# A helical minibinder against a GNAT acetyltransferase

The target, a GNAT family acetyltransferase from Desulfoluna, or possibly one domain of it: MSKVGFDTGGEELLGRVGPLWEKLKTHHAAHSVHFSEFLAGRTFVDRTADILCHGGEVRVDLAVRSGRDVGYCVCTISPSGTGEVDSLYVEEDFRGCGLGEALARRGLAWMDEKKVTRRSLSVVYGNDAALAFYRRLGFYPRNIQLDQLPASA

The starting binder, 67 residues long: MRRRARRRAELDRLKRELRIYASVASSSGDPREIDRAARALAERFPGLGITQDEIAMELKRAIREHQ

The two are predicted to dock like this:
Amino acid sequence: MSKVGFDTGGEELLGRVGPLWEKLKTHHAAHSVHFSEFLAGRTFVDRTADILCHGGEVRVDLAVRSGRDVGYCVCTISPSGTGEVDSLYVEEDFRGCGLGEALARRGLAWMDEKKVTRRSLSVVYGNDAALAFYRRLGFYPRNIQLDQLPASA
Amino acid sequence: MRRRARRRAELDRLKRELRIYASVASSSGDPREIDRAARALAERFPGLGITQDEIAMELKRAIREHQ
Repeated sequence: MSKVGFDTGGEELLGRVGPLWEKLKTHHAAHSVHFSEFLAGRTFVDRTADILCHGGEVRVDLAVRSGRDVGYCVCTISPSGTGEVDSLYVEEDFRGCGLGEALARRGLAWMDEKKVTRRSLSVVYGNDAALAFYRRLGFYPRNIQLDQLPASA
Repeated sequence: MRRRARRRAELDRLKRELRIYASVASSSGDPREIDRAARALAERFPGLGITQDEIAMELKRAIREHQ
């Protein structure tokens, strides 16, 4: 495997996250049984608003190979001190070599440095691979969120 | 004093977030994203008296400078 470097920063790196996040969204929308149109309708501008409206700290790690962003992890710490892994994506050609874990562990180490004790994330329903991945990092399901489908026009 | 300092801090935050949104909207290639970003910023800073249309104009300018 060729050398993969990392770029680290805060909210100023979100413009580089956007293209990768859109690929993640497309994958989630294609596999959602009930919410595909809602997921497809959200954009990274909408997600940026969610990230910034909490008013906390933002950590971005980007995996870079040959000048191209090939993966990322966005983490946040809310003003109340709760850490969250907001999202994580690795390009298909770079999966299976530990890159996703490396990205996630960078965000978790940042939370360790900040003394964050309460940490959470959300996984799209049905994504068993993500559940298994995060279990290796010590995350376990506590709740399932159910949303009501919009009324038909 | 605290009133003036608070307003200045919010203006500084608005300017910083505006640049972030300009970068995000520019990378999308979809011009509708400017209106989404302007709405988000206006809702975020309602006490500054800066309208969504004014923010949209500033986003367009920032995007042109970003290339």

The site is mostly helical. One stretch of the target supplies Glu11, Leu14, Gly15 and Pro19. Another runs from Thr43, in a loop, through Phe44, Val45, Asp46, Thr48 and Ala49 to Leu52 and Cys53. The binder's first helix lays Ile20, Tyr21 and Val24 on the largely apolar surface these stretches form, while its second helix adds polar contacts through Glu33, Arg36 and Arg44.

All structures and binding effects here come from computation, not measurement. Each mutant is made from the best design so far, the reference, and compared with it.

## The second helix and target Asp46

The first mutant has tyrosine in place of Ala40, a second-helix residue that only grazes target Ala49. It is a better predicted binder and becomes the reference. The ring lies against target Val45, Asp46 and Ala49, and the tyrosine hydrogen-bonds to Asp46, so it probably fills space that a methyl group leaves empty.

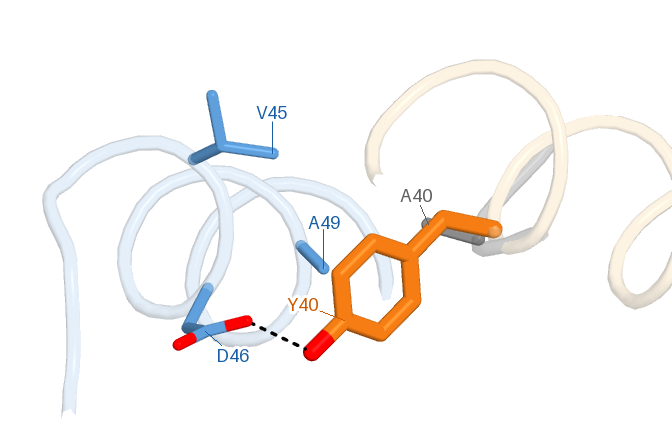
Tyrosine (orange) in place of Ala40 (gray), with target Val45, Asp46 and Ala49 in blue. In every panel, a dashed line is a polar contact in that particular model; the text counts only contacts that most of the models share.

Next come glycine in place of Glu33, glutamate in place of Arg36 and lysine in place of Arg44. In the reference, Glu33 hydrogen-bonds to target Thr43, Arg36 forms a salt bridge with target Asp46, and Arg44 bonds to the backbone of target Leu52. The combination is predicted to be very harmful, and the binder cannot be placed reliably. An acid facing target Asp46 is a plausible cause, though the substitutions are not separated.

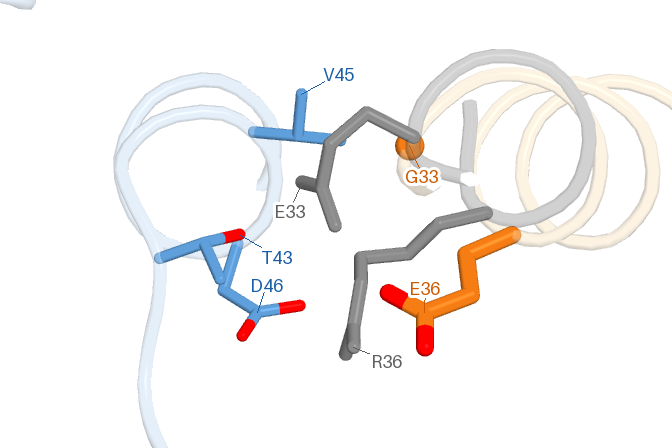
Glutamate in place of Arg36 and glycine in place of Glu33, overlaid on the reference pose by target Thr43, Val45 and Asp46.

Another mutant puts threonine in place of both Ser23 and Glu33, and lysine in place of Tyr40. Ser23 brushes target Gly15, Glu33 meets target Thr43 and Val45, and Tyr40 covers the patch around target Asp46. This is a much poorer predicted binder, with no dependable docking. Losing the ring may contribute, but so may either threonine.

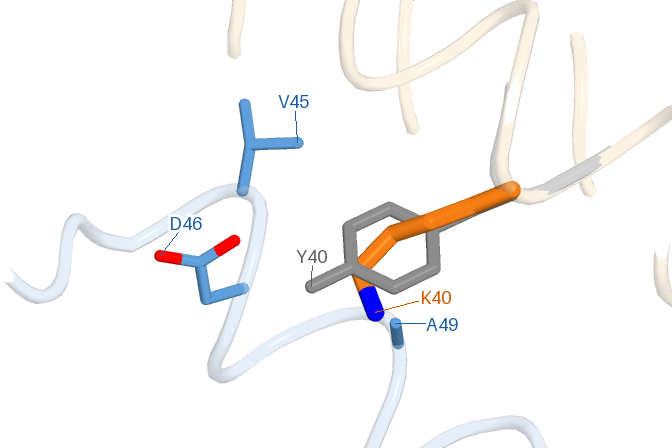
Lysine in place of Tyr40, overlaid on the reference pose by target Val45, Asp46 and Ala49.

## Around target Gly15 and Leu52

Tyrosine in place of Ser23 alters only that light contact with target Gly15. Predicted binding falls sharply, and no clear binding mode emerges. The helices probably approach too closely here to admit an aromatic ring: a residue that touches little need not have room to grow.

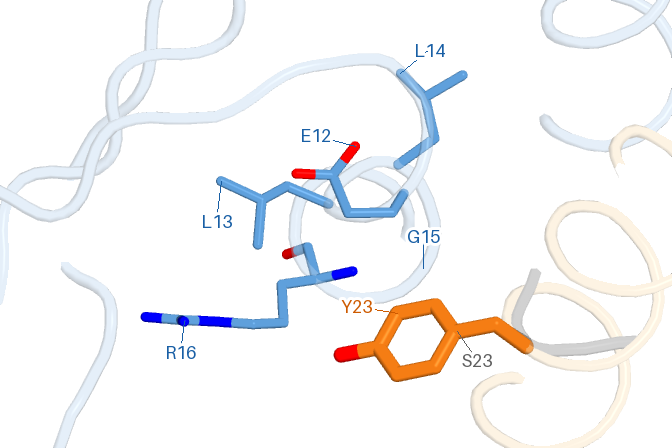
Tyrosine in place of Ser23, superposed on the reference beside target Glu12 through Arg16.

Glutamine in place of Glu17 arrives with serine in place of Ala37 and leucine in place of Arg44. Glu17 rests on target Leu52, Ala37 just reaches target Val45, and Arg44 contacts target Leu52 and Cys53. Together they make a far poorer predicted binder whose position is uncertain. Leucine's side chain cannot donate arginine's hydrogen bond, which could be part of the cost.

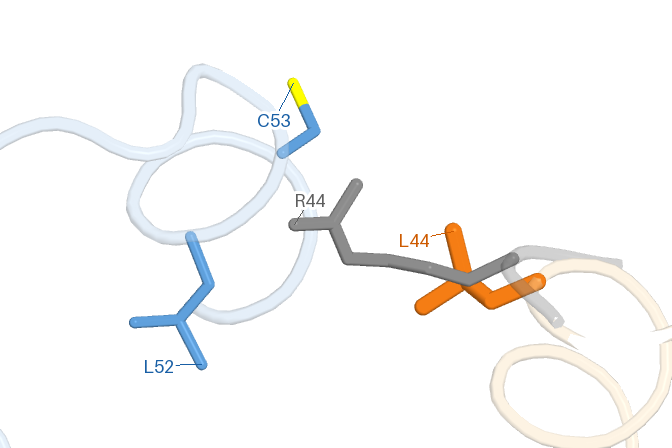
Leucine in place of Arg44, with target Leu52 and Cys53.

Ile20 sits among target Glu11, Leu14 and Leu52. Lysine in place of Ile20 is predicted to be very harmful, leaving no convincing complex. Although target Glu11 offers an opposite charge, the likely problem is burying an ammonium group between leucines.

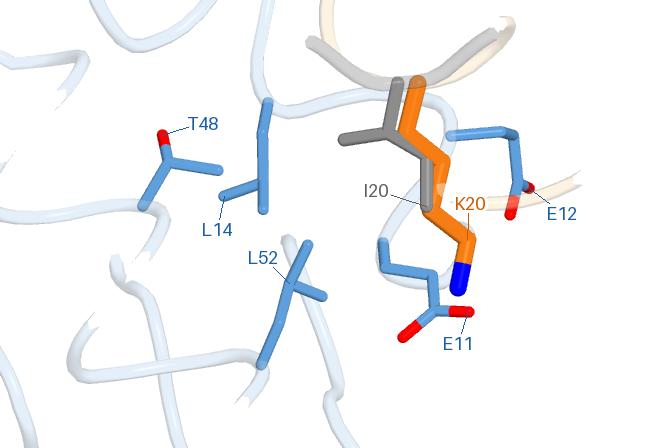
Lysine in place of Ile20, superposed on the reference near target Glu11, Leu14 and Leu52.

Asparagine in place of Arg44 changes just the residue that bonds to the backbone of target Leu52 and leans on Cys53. The result is a much poorer predicted binder. Asn44 makes no lasting contact, and binder Arg36 also loses its packing against target Val45. Asparagine can donate hydrogen bonds, so what it lacks is probably reach, and perhaps charge.

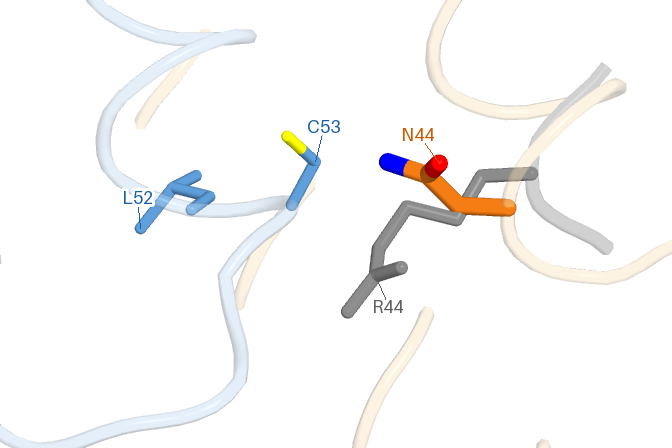
Asparagine in place of Arg44, with target Leu52 and Cys53.

## From target Val45 across to Leu52

Glutamine in place of Glu17 returns, now with lysine in place of both Ser27 and Glu33. On the target, Glu17 touches Leu52, Ser27 touches Pro19, and Glu33 contacts Thr43 and Val45. This mutant is a poorer predicted binder. The new side chains keep those neighbours, and Lys27 adds target Gly15, but the hydrogen bond to target Thr43 disappears and binder Arg36 leaves target Val45. Those losses may outweigh the added packing.

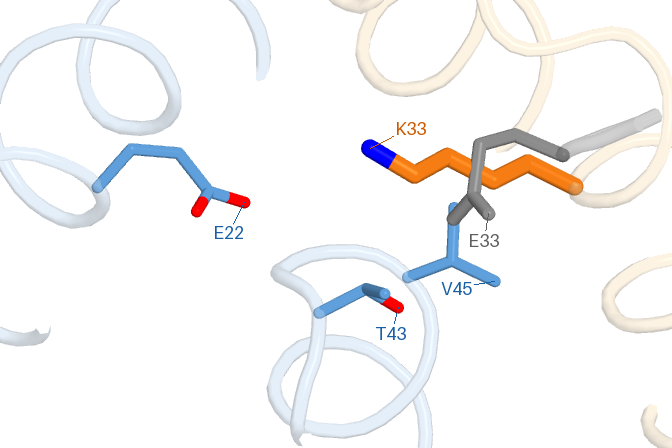
Lysine in place of Glu33, with target Glu22, Thr43 and Val45.

Val24 nestles against target Leu14, Phe44 and Val45. With serine in place of Val24, the design is a far poorer predicted binder and has no trustworthy placement. A small hydroxyl side chain presumably leaves this hydrophobic patch underfilled and gains little for giving up its water.

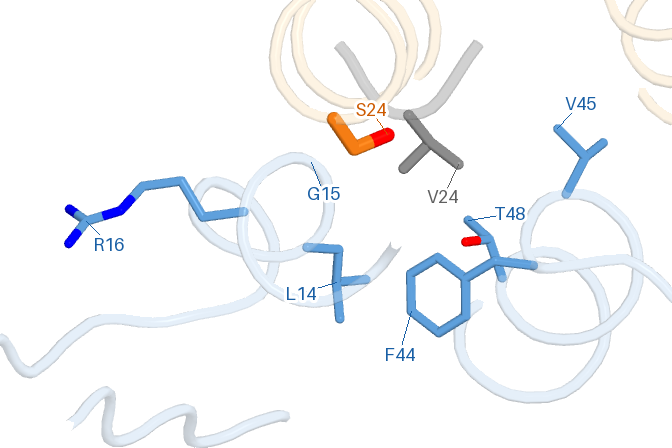
Serine in place of Val24, overlaid on the reference pose near target Leu14, Phe44 and Val45.

The next mutant has valine in place of Ile20, which spans target Glu11, Leu14 and Leu52, and phenylalanine in place of both Arg36 and Tyr40, the polar partners of target Asp46. The set is predicted to be very harmful. Val20 falls short of target Leu52, neither ring can hydrogen-bond to target Asp46, and Phe40 shifts toward target Cys53. Binder Glu33 and Arg44 lose their hydrogen bonds too. Covering a carboxylate while removing its partners is probably costly, though the blame cannot be assigned.

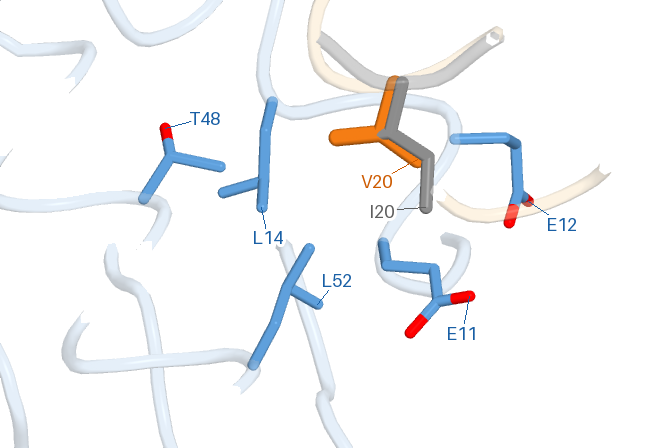
Valine in place of Ile20, with target Glu11, Leu14, Thr48 and Leu52.

Alanine in place of Glu17 trims a side chain that lies along target Leu52. The substitution is predicted to be harmful. Ala17 has no steady contact, and binder Arg44 comes away from target Cys53. The glutamate's methylene groups seem to provide useful packing, even without a salt bridge to the target.

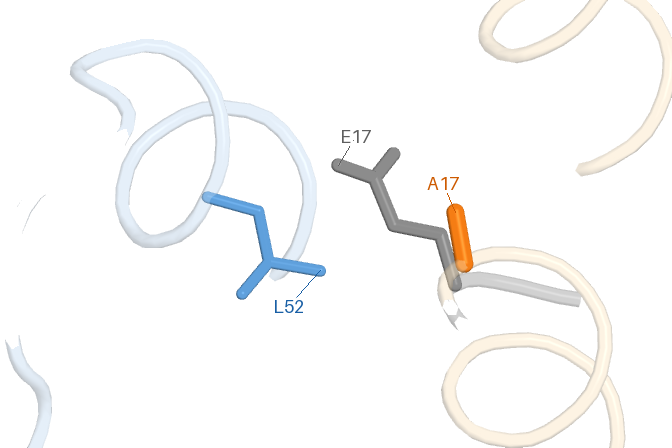
Alanine in place of Glu17, with target Leu52.

Arginine in place of Ser23 is combined with glycine in place of both Ala25 and Tyr40. Ser23 and Ala25 skim target Gly15 and Val45 respectively, while Tyr40 lies on target Val45, Asp46 and Ala49. Predicted binding is much poorer, and the complex is ill defined. Crowding at position 23, loss of the ring and helices loosened by glycine could all contribute.

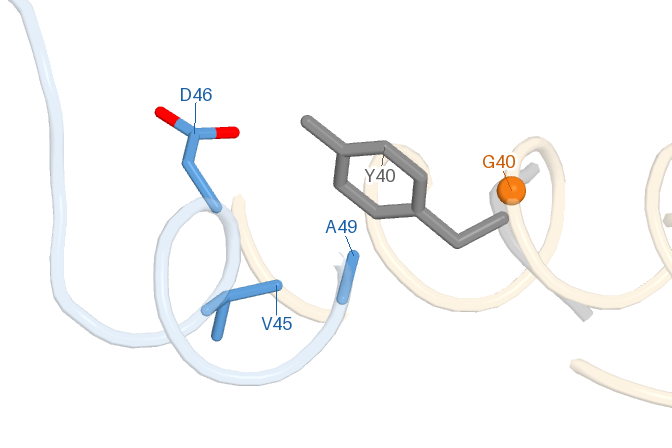
Glycine in place of Tyr40, superposed on the reference by target Val45, Asp46 and Ala49.

Tyr21 stretches over target Val45, Thr48, Ala49 and Leu52, and hydrogen-bonds to the backbone of Ala49. Aspartate in place of Tyr21 gives a far poorer predicted binder with no credible docking. A short, charged side chain is unlikely to cover this mostly apolar strip as the ring does.

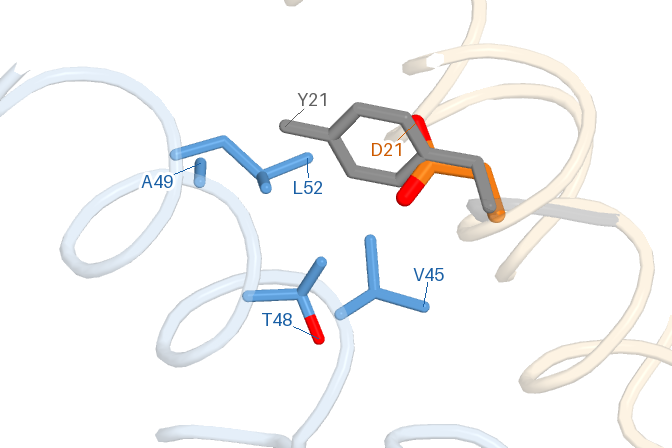
Aspartate in place of Tyr21, overlaid on the reference pose by target Val45, Thr48, Ala49 and Leu52.

Then come tyrosine in place of Ile20, arginine in place of Val24 and proline in place of Tyr40. Ile20 and Val24 share target Leu14, and Tyr40 bonds to target Asp46. These substitutions are predicted to be very harmful, and the binder's position is unresolved. Each has a possible fault: excess bulk, buried charge and a disrupted helix, respectively.

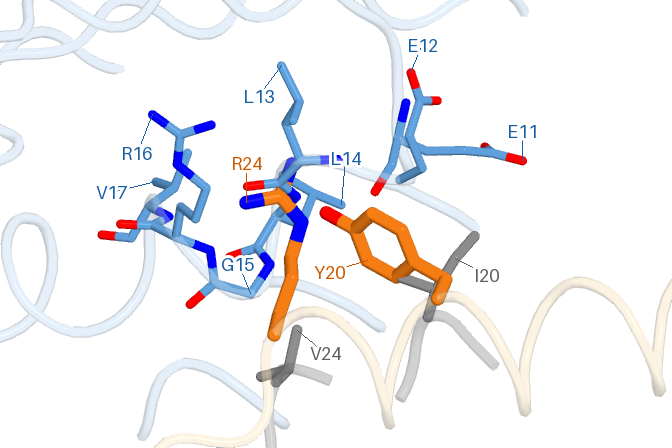
Arginine in place of Val24 and tyrosine in place of Ile20, superposed on the reference beside target Glu11 through Val17.

## The turn between the helices, by target Pro19 and Thr43

This mutant carries glutamine in place of Ser27, valine in place of Ser28 and glycine in place of Glu33. Ser27 touches target Pro19, Ser28 has no steady partner, and Glu33 bonds to target Thr43 and rests on Val45. It is a better predicted binder, and all three substitutions pass into the reference.

Gln27 now covers target Gly15 and Pro19, and Val28 reaches target Gly18 and Glu22. Gly33 makes almost no contact, but binder Asp30, in the loop, takes over the bond to target Thr43. The wider footprint plausibly outweighs what is lost: binder Tyr21's bond to target Ala49, and the packing of binder Arg36 and Tyr40 against target Val45. No single substitution can take the credit.

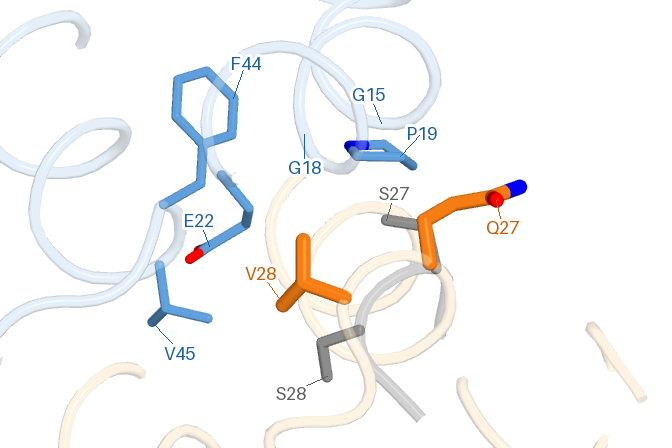
Glutamine in place of Ser27 and valine in place of Ser28, with target Gly15, Gly18, Pro19 and Glu22.

## The edge formed by target Glu11, Leu52 and Cys53

On this reference, valine in place of Ile20 joins phenylalanine in place of Tyr21 and lysine in place of Arg44. All three old residues contact target Leu52. The set is predicted to be about neutral and is not kept. Val20 again misses that leucine, but Phe21 preserves the ring's packing and Lys44 the backbone hydrogen bond. Binder Tyr40 moves its bond from target Asp46 to the backbone of Cys53, and binder Arg13 loses a salt bridge it makes with target Glu11 in the reference. These conservative substitutions apparently retain enough of the original chemistry.

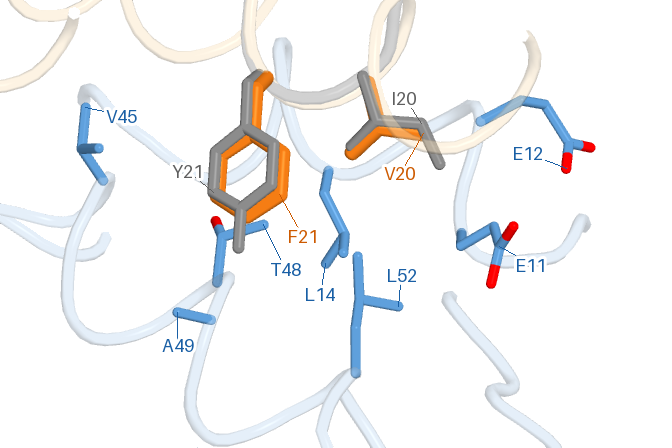
Phenylalanine in place of Tyr21 and valine in place of Ile20, with target Leu14, Val45, Thr48, Ala49 and Leu52.

Binder Arg16 also forms a salt bridge with target Glu11. Glutamine in place of Arg16 is predicted to be harmless but brings no gain, so the arginine stays. Gln16 scarcely reaches the glutamate. The bridge may be worth little because water competes for it, or because binder Arg13 can serve the same acid.

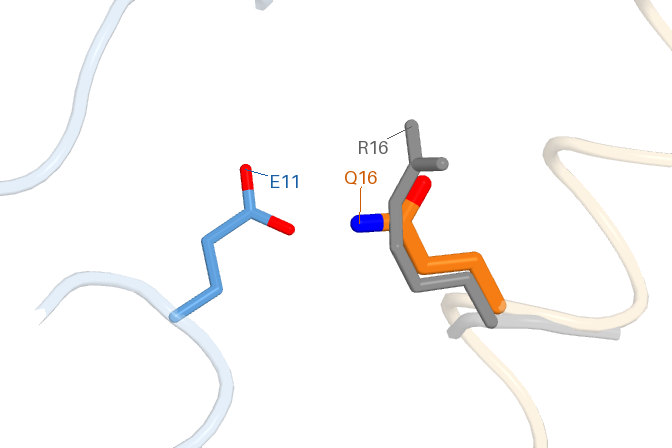
Glutamine in place of binder Arg16, with target Glu11.

Glutamine in place of both Arg13 and Arg44 comes with valine in place of Ala25. Arg13 pairs with target Glu11, Arg44 holds target Leu52 and Cys53, and Ala25 grazes target Val45. The mutant is a much poorer predicted binder. Gln13 loses steady contact, Gln44 only brushes target Leu52, and Val25 touches as little as alanine does. The earlier asparagine result makes position 44 a suspect, although the other substitutions may add to the damage.

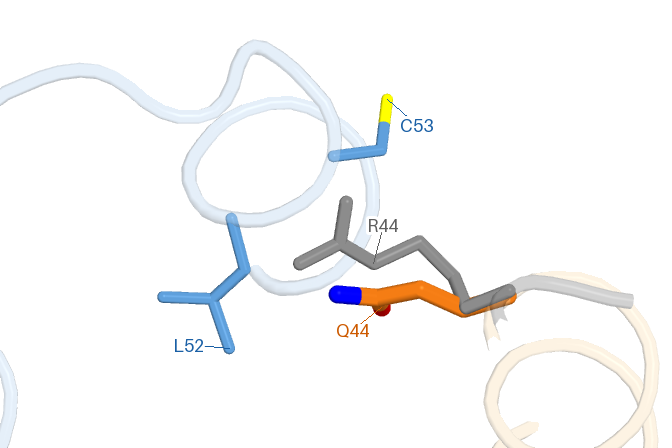
Glutamine in place of Arg44, with target Leu52 and Cys53.

## The whole interface

The best design overall: MRRRARRRAELDRLKRELRIYASVASQVGDPRGIDRAARYLAERFPGLGITQDEIAMELKRAIREHQ

It has glutamine in place of Ser27, valine in place of Ser28, glycine in place of Glu33 and tyrosine in place of Ala40. It is a far better predicted binder than the starting design, and its interface is modelled with confidence.

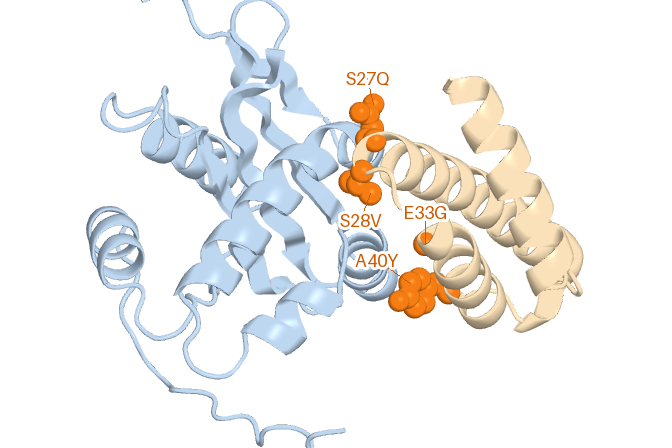
The final complex, with the target in pale blue, the binder in pale orange and the side chains that differ from the start as orange spheres.

The predictions favor an apolar centre on the binder's first helix: a branched aliphatic residue at position 20, an aromatic ring at 21 and valine at 24, together covering target Leu14, Phe44, Val45 and Leu52. Position 17 does better with enough length to reach target Leu52. Gln27 and Val28, favored as a set with Gly33, extend the contact around target Pro19, while binder Asp30 bonds to target Thr43.

On the second helix, the favored arrangement has Tyr40 and Arg36 as partners for target Asp46, and a long, positively charged donor at 44 for the backbone of target Leu52. Arginine serves there, and lysine is tolerated in one combination. Binder Arg13 and Arg16 pair with target Glu11, though the Arg16 bridge appears dispensable.

The predictions argue against charged or small polar residues in the apolar centre, bulk at position 23 and shorter, neutral side chains at 44. Less certainly, since the evidence comes from combined substitutions, they also disfavor facing target Asp46 with an acid or with only apolar rings.